# Nanobody variants against ribosomal protein L14

The target was ribosomal protein L14 from Oomycota: MIQIQTKLKVNDNSGIKIGQCLKIYKKKVGKIGDTILISAKKLRLNQKKKIKIVKGDLFKALIIHTTYQKKSTIGNIIKFDKNCIIILNNQNKPLGTRIFGPITSEFRKQKNFKILSLASNIL

The binder began as this nanobody, numbered sequentially along its chain: QLQLVESGGGLVQAGGSMRLSCAASGFTDIYGMGWHRQAPGKQRELVAKIQYGIPYYDDSVKGRFTISRDNTKNTVYLQMNSLKVEDTAVYYCAASVLLPDEYDTYWGQGTQVTVSS

Backbone model:
């Protein structure tokens, strides 16, 4: 489960590599599908010169992976290697255009069709 | 049209106070707002910014300056107390936006702040 100060891998093409959780909206701990506020701790080597994110900038983010064991919709045990997020804009939509790696069926249950369209695979 | 309109600059004695305002119009997705300054012969530097209601201050102004934002009017304020001669600069309002596939910053025209000894 994700807590304040947890470091998180960013699995999108937004330009941020690692974020640190500063706030979890309306909860004490974050789970897959929750929105959090993060500080950019490491940036990717960015080939797009129009993206000028500064280390320490704050972003909303969506939790897509946790290291906590979870049963899938079909009953399989799902556990990811790392706690992972994607970056959101002010309208709570993905900032990037691609999500690296798979997502869980949780986003289908939540009817989050934008996230589904950006993912390469759904478990 | 996207506009940043600054106000509140001028001349003040050392130890005095001054309040800067910046109103943003035409923006639909402001991510953050803040103030930068440029002293003669120096590079423009960040003074303060506010994102998601969380302020950041440069060490040189902590405890003396306060940034605030009125989200209903897209207006940011900088209250400057205990002003020093080294605070003399042109102060620029900045607005950062999150666009699809892009992060961008817009600048005001600047307002002169002069602190006399």

Every structure and change in binding here was computed, not measured in a lab.

## Round 1: p.Ile30Thr

In the binder's CDR1, Ile30 hydrogen-bonded through its backbone to target Asn90. With p.Ile30Thr engineered in, the target was predicted to find an essentially unchanged partner. Threonine only grazed Asn90, suggesting that the bond mattered little. The starting sequence remained the working design.

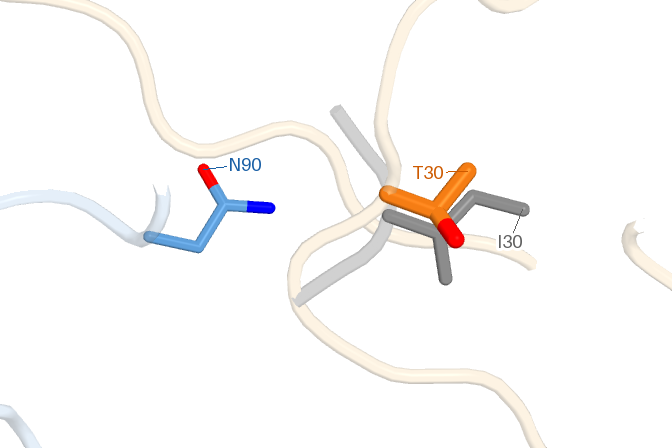
Here is p.Ile30Thr beside target Asn90, with the old side chain gray, the new one orange and the target blue. Dashes in these pictures mark polar contacts in a single prediction; some don't hold up in repeat predictions, and the text doesn't count them.

## Round 2: p.Glu102Gln and p.Asp104Asn

Over in CDR3, Glu102 brushed target Lys50, while Asp104 had no lasting contact. The predicted effect was favorable for binding, and both mutations entered the working design. Gln102 skimmed target Leu95, Asn104 stayed unengaged, and binder Tyr103 left target Ile53, so the contacts did not explain the gain.

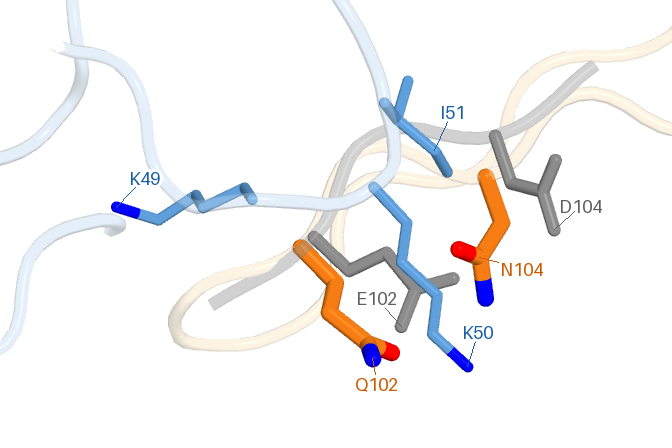
Mutations p.Glu102Gln and p.Asp104Asn appear with target Lys49, Lys50 and Ile51.

## Round 3: p.Ile54Trp and p.Leu98Tyr

Ile54 in CDR2 rested on target Leu58, and Leu98 in CDR3 nestled against target Phe59, Asn89 and Leu95. Carrying these mutations, the binder formed a far weaker predicted interaction than the working design. It could not be placed reliably; perhaps one or both aromatic rings were too bulky.

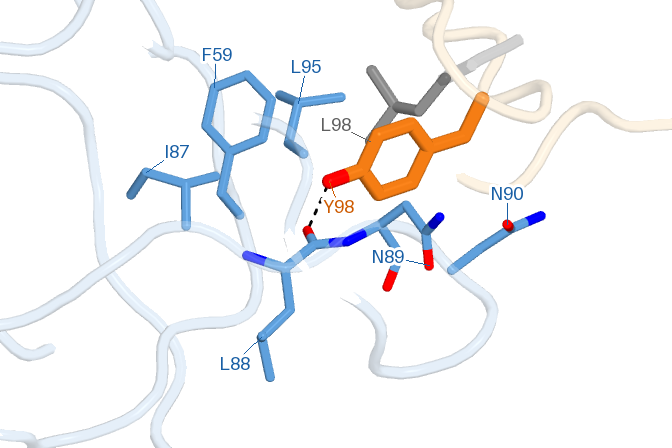
Mutation p.Leu98Tyr is shown with target Phe59, Asn89 and Leu95.

## Round 4: p.Tyr52Phe and p.Leu99Arg

Tyr52 in CDR2 lay against target Leu37, Leu58, Phe59 and Lys60 and hydrogen-bonded to Asn90. Binder Leu99 grazed target Leu95. Given this pair, the target was expected to find a much looser partner. No dependable binding arrangement emerged, and either the missing hydroxyl or the added charge could have been responsible.

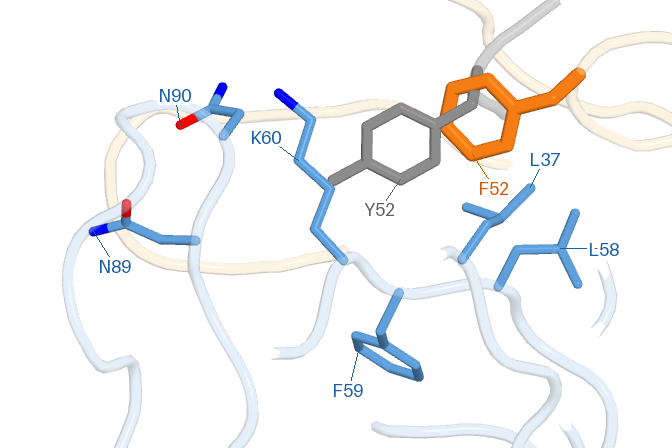
Here is p.Tyr52Phe with target Leu37, Leu58, Lys60 and Asn90.

## Round 5: p.Ile54Leu and p.Leu98Ile

Binder Ile54 leaned on target Leu58, and binder Leu98 on target Phe59, Asn89 and Leu95. Exchanging each for its isomer had a strongly unfavorable computed effect. Ile98 kept those neighbors and added Asn90, but Leu54 made only glancing contacts, and binder Tyr52 lost target Leu58 and Phe59. Side-chain shape apparently mattered at one or both sites, even with hydrophobicity preserved.

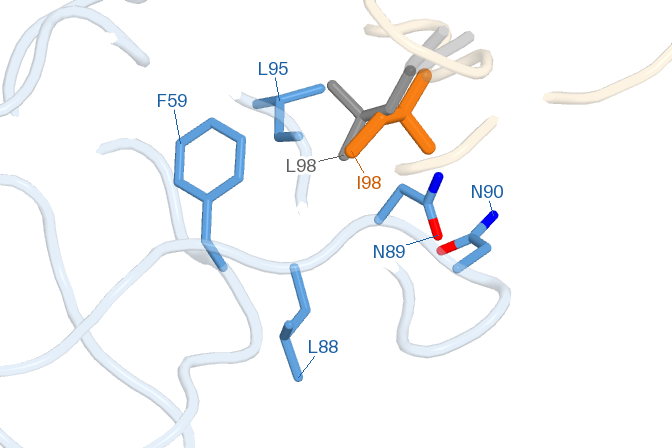
Mutation p.Leu98Ile appears with target Phe59, Asn89, Asn90 and Leu95.

## Round 6: p.Asp101Tyr

Asp101 in CDR3 shared a backbone hydrogen bond with target Leu95 and touched Thr97. Carrying p.Asp101Tyr, the binder roughly matched the working design in predicted binding. Tyrosine hydrogen-bonded to target Asn13 and Thr97, possibly just offsetting the lost backbone bond. The mutation was not kept.

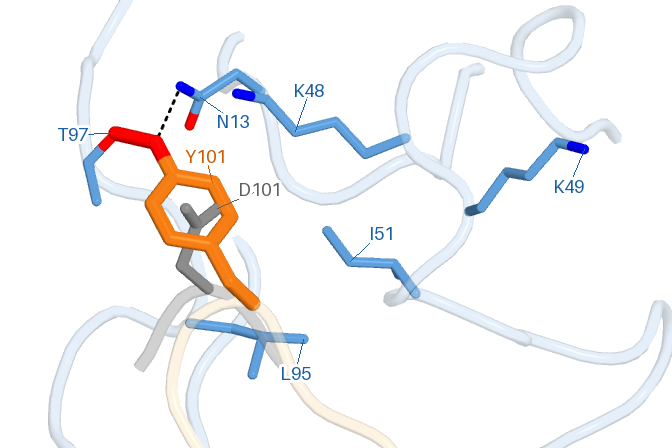
Mutation p.Asp101Tyr is drawn with target Asn13, Leu95 and Thr97.

## Round 7: p.Leu98Gly

This mutation removed the binder side chain lying against target Phe59, Asn89 and Leu95. With glycine there, the target was predicted to find a far looser partner. The complex had no trustworthy geometry. Leucine probably supplied a hydrophobic anchor, although glycine might also have made CDR3 too flexible.

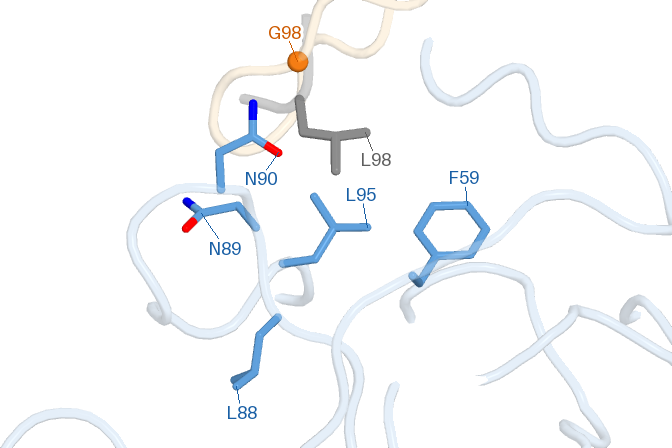
Here is p.Leu98Gly with target Phe59, Asn89 and Leu95.

## Round 8: p.Tyr31Asn and p.Asn104Asp

Tyr31 in CDR1 hydrogen-bonded to the backbone of target Leu58 and pressed against Leu58, Phe59 and Asn90. Binder Asn104 had no regular partner. The modelled effect on binding was favorable, and the pair joined the working design.

Asn31 kept the hydrogen bond with less bulk, and the restored Asp104 formed a salt bridge with target Lys52. Binder Lys49 and Pro100 also gained hydrogen bonds to target Gly56 and Asn89, respectively. Either mutation could have driven the gain.

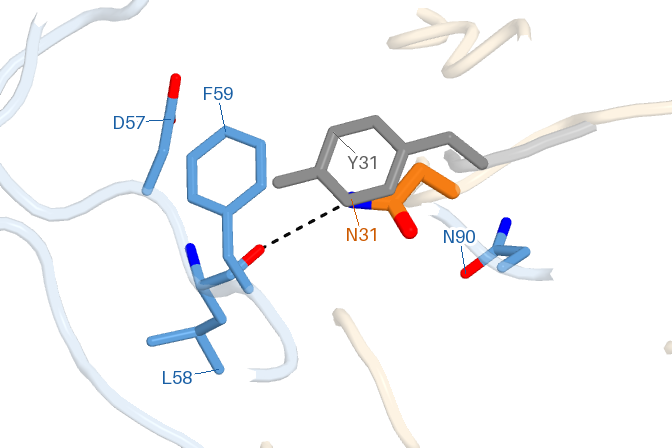
Mutation p.Tyr31Asn appears with target Leu58, Phe59 and Asn90.

## Round 9: p.Asn31Ser and p.Tyr52Gln

Binder Asn31 bonded to the target's Leu58 backbone, while binder Tyr52 met target Leu37, Leu58, Lys60 and Asn90. With both replaced, the computed interaction was far weaker than the working design's. Ser31 held no steady contact, and Gln52 merely skimmed target Tyr25 and Lys60. Serine was perhaps too short, and glutamine lacked a broad ring for packing.

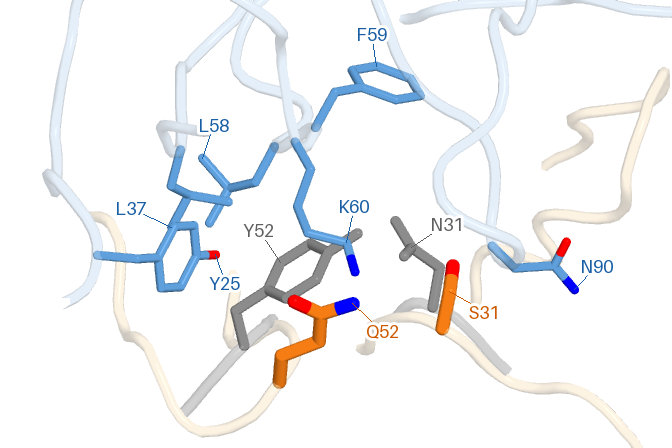
Mutations p.Asn31Ser and p.Tyr52Gln are shown with target Tyr25, Leu58, Lys60 and Asn90.

## Round 10: p.Tyr103Asp

Tyr103 in CDR3 paired its backbone with target Lys50 and Lys52, lay against Ile51, Lys52, Ile53, Asp57 and Phe59, and hydrogen-bonded to Asp57. The predicted effect of p.Tyr103Asp was strongly unfavorable. The binder's placement became uncertain, plausibly because the ring was gone and a negative charge would repel target Asp57.

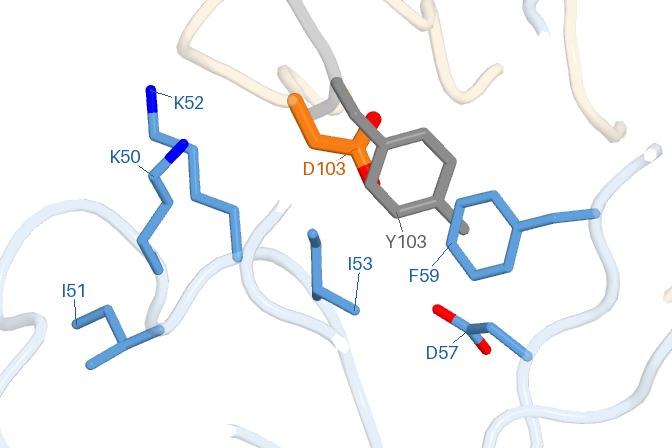
Here is p.Tyr103Asp with target Lys52, Ile53, Asp57 and Phe59.

## Round 11: p.Tyr52Leu and p.Asp101Ile

Binder Tyr52 covered target Leu37, Leu58 and Lys60 and bonded to Asn90, while binder Asp101 now only brushed target Lys50, Ile51 and Leu95. With these mutations built in, the target was expected to find a looser partner. Leu52 retained hydrophobic contacts and Ile101 reached target Thr97, but the Asn90 bond disappeared and binder Leu98 left target Phe59. Those losses may have outweighed the new packing.

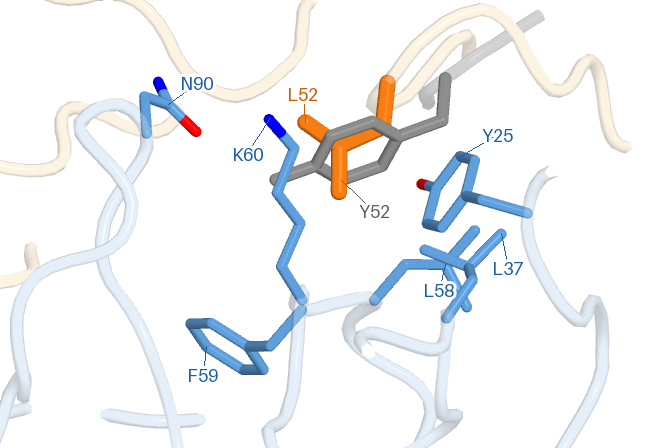
Mutation p.Tyr52Leu is drawn with target Leu37, Leu58, Phe59 and Asn90.

## Round 12: p.Tyr103His

Binder Tyr103 still ran along target Lys50 through Ile53 and reached Asp57 and Phe59. Carrying p.Tyr103His, the binder had a weaker modelled interaction than the working design. Histidine held only Ile53, and binder Asp104 stopped packing against target Lys52. New CDR1 bonds to target Asn90 apparently could not compensate for the smaller ring's lost contacts.

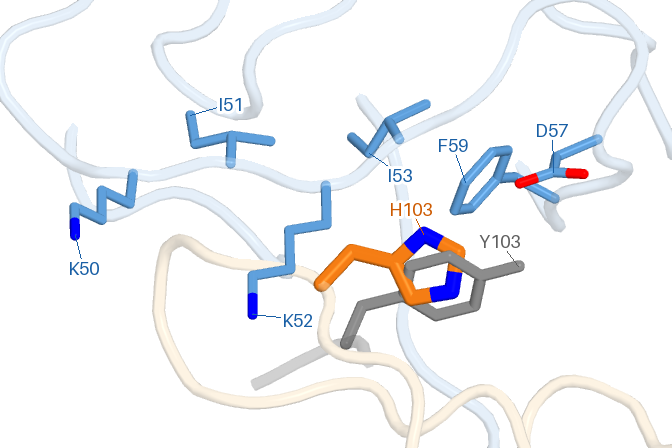
Mutation p.Tyr103His appears with target Lys52, Ile53, Asp57 and Phe59.

## Round 13: p.Tyr103Arg

The same binder tyrosine, bonded to target Asp57 and resting on Ile53 and Phe59, next became arginine. With p.Tyr103Arg, the target was predicted to find a tighter partner, and this became the working design.

Arg103 formed a salt bridge with target Asp57, bonded to the Lys52 backbone and lay against Phe59. Binder Asp29 gained bonds to target Asn90, although several contacts from round 8 were lost. A long, positive side chain probably suited an acid beside a hydrophobic ring: like tyrosine, it reached both, and it added a complementary charge.

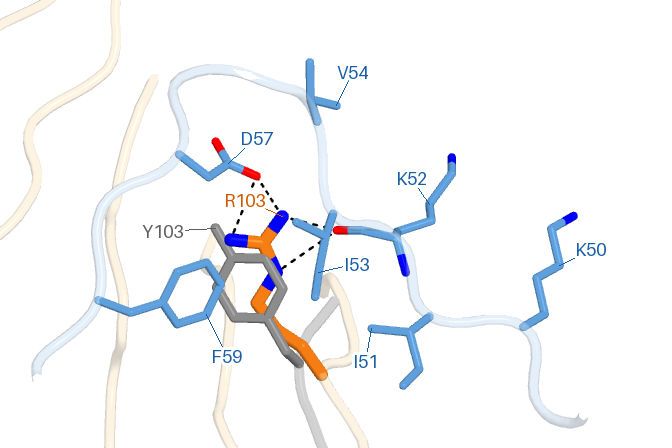
Here is p.Tyr103Arg with target Lys52, Asp57 and Phe59.

## Round 14: p.Gln102Asp and p.Arg103Tyr

Binder Gln102 grazed target Ile51 and Leu95, while binder Arg103 engaged target Lys52, Asp57 and Phe59. The computed effect of this pair was unfavorable for binding. Asp102 made only faint contacts, Tyr103 replaced the salt bridge with a hydrogen bond, and CDR1 lost bonds to target Asn90. That fitted a preference for arginine, though Asp102 might have contributed.

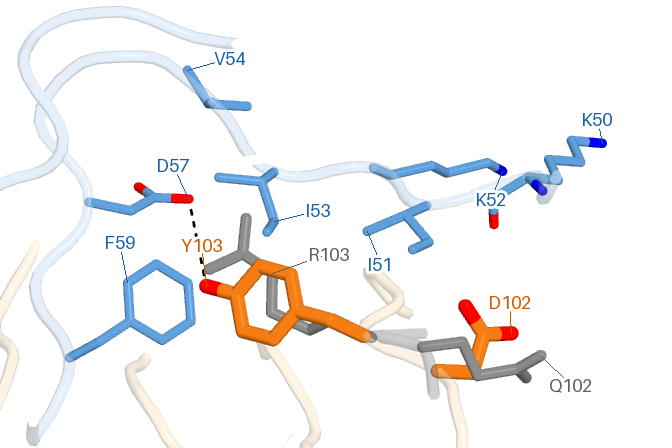
Mutations p.Gln102Asp and p.Arg103Tyr appear with target Ile51, Lys52, Asp57 and Phe59.

## Round 15: p.Ile30Asn and p.Gln51Ile

Binder Ile30 bonded through its backbone to target Asn90, and Gln51 in CDR2 both touched target Leu58 and hydrogen-bonded to its backbone. Carrying both mutations, the binder was predicted to bind far more weakly than the working design. No reliable structure resulted. Since position 30 had tolerated threonine, the likelier cause was Ile51, whose side chain could not hydrogen-bond, but neither mutation was tested alone.

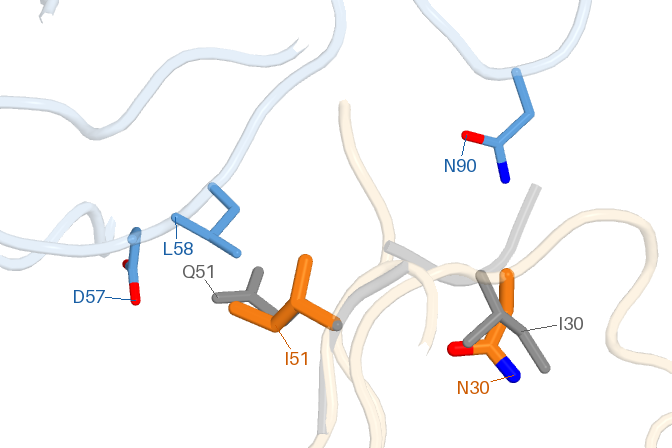
Mutations p.Ile30Asn and p.Gln51Ile are overlaid on the earlier design's pose, with target Asp57, Leu58 and Asn90.

## Round 16: p.Tyr52Phe and p.Gln102Leu

Binder Tyr52 sat against target Leu37, Leu58, Phe59 and Lys60 and bonded to Asn90, while binder Gln102 skimmed target Ile51 and Leu95. Given these mutations, the target was expected to find a much looser partner. Phe52 kept the packing without the hydrogen bond, Leu102 made little contact, and binder Asp101 lost target Leu95 and Thr97. As in round 4, the missing hydroxyl was a plausible cause, though it was never isolated.

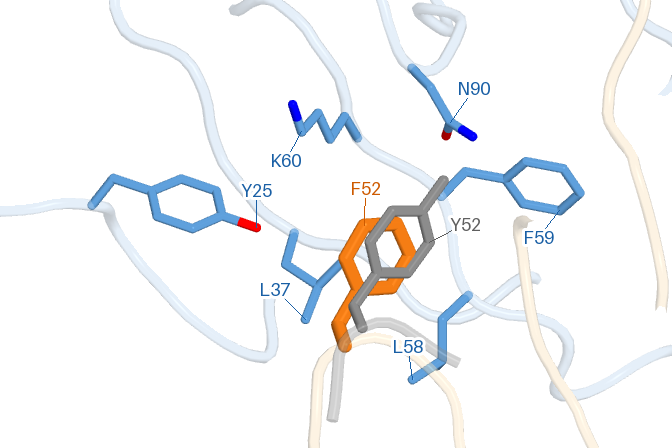
Mutation p.Tyr52Phe is shown with target Leu37, Leu58, Phe59, Lys60 and Asn90.

## What the predictions favored

The best design overall came from round 13 and differed from the start by p.Tyr31Asn, p.Glu102Gln and p.Tyr103Arg: QLQLVESGGGLVQAGGSMRLSCAASGFTDINGMGWHRQAPGKQRELVAKIQYGIPYYDDSVKGRFTISRDNTKNTVYLQMNSLKVEDTAVYYCAASVLLPDQRDTYWGQGTQVTVSS

Its predicted binding ranked far above the start's, with moderate confidence in the modelled interface.

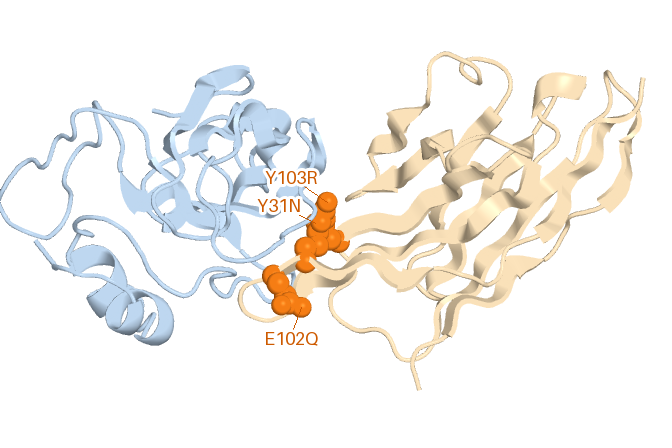
The final complex shows the target in pale blue, the binder in pale orange and the side chains that differ from the start as orange spheres.

So what did this target want? The predictions favored well-fitted hydrophobic contacts around target Leu58 and Phe59, supplied by leucine at binder position 98, isoleucine at 54 and tyrosine at 52. Around these they favored polar partners: binder Asn31 and Gln51 for the target's Leu58 backbone, and binder Asp29 and Tyr52 for target Asn90. At binder position 103, facing target Asp57, they preferred a long, positive side chain, ranking arginine above tyrosine, with histidine worse and aspartate far worse.

The clearest things to avoid were an acid at 103 and removal of the side chain at 98. Paired mutations also argued, less directly, against reshaping 54 and 98 or giving up hydrogen bonding at 51 and 52. Threonine at 30 and tyrosine at 101 were tolerated, but brought no predicted gain.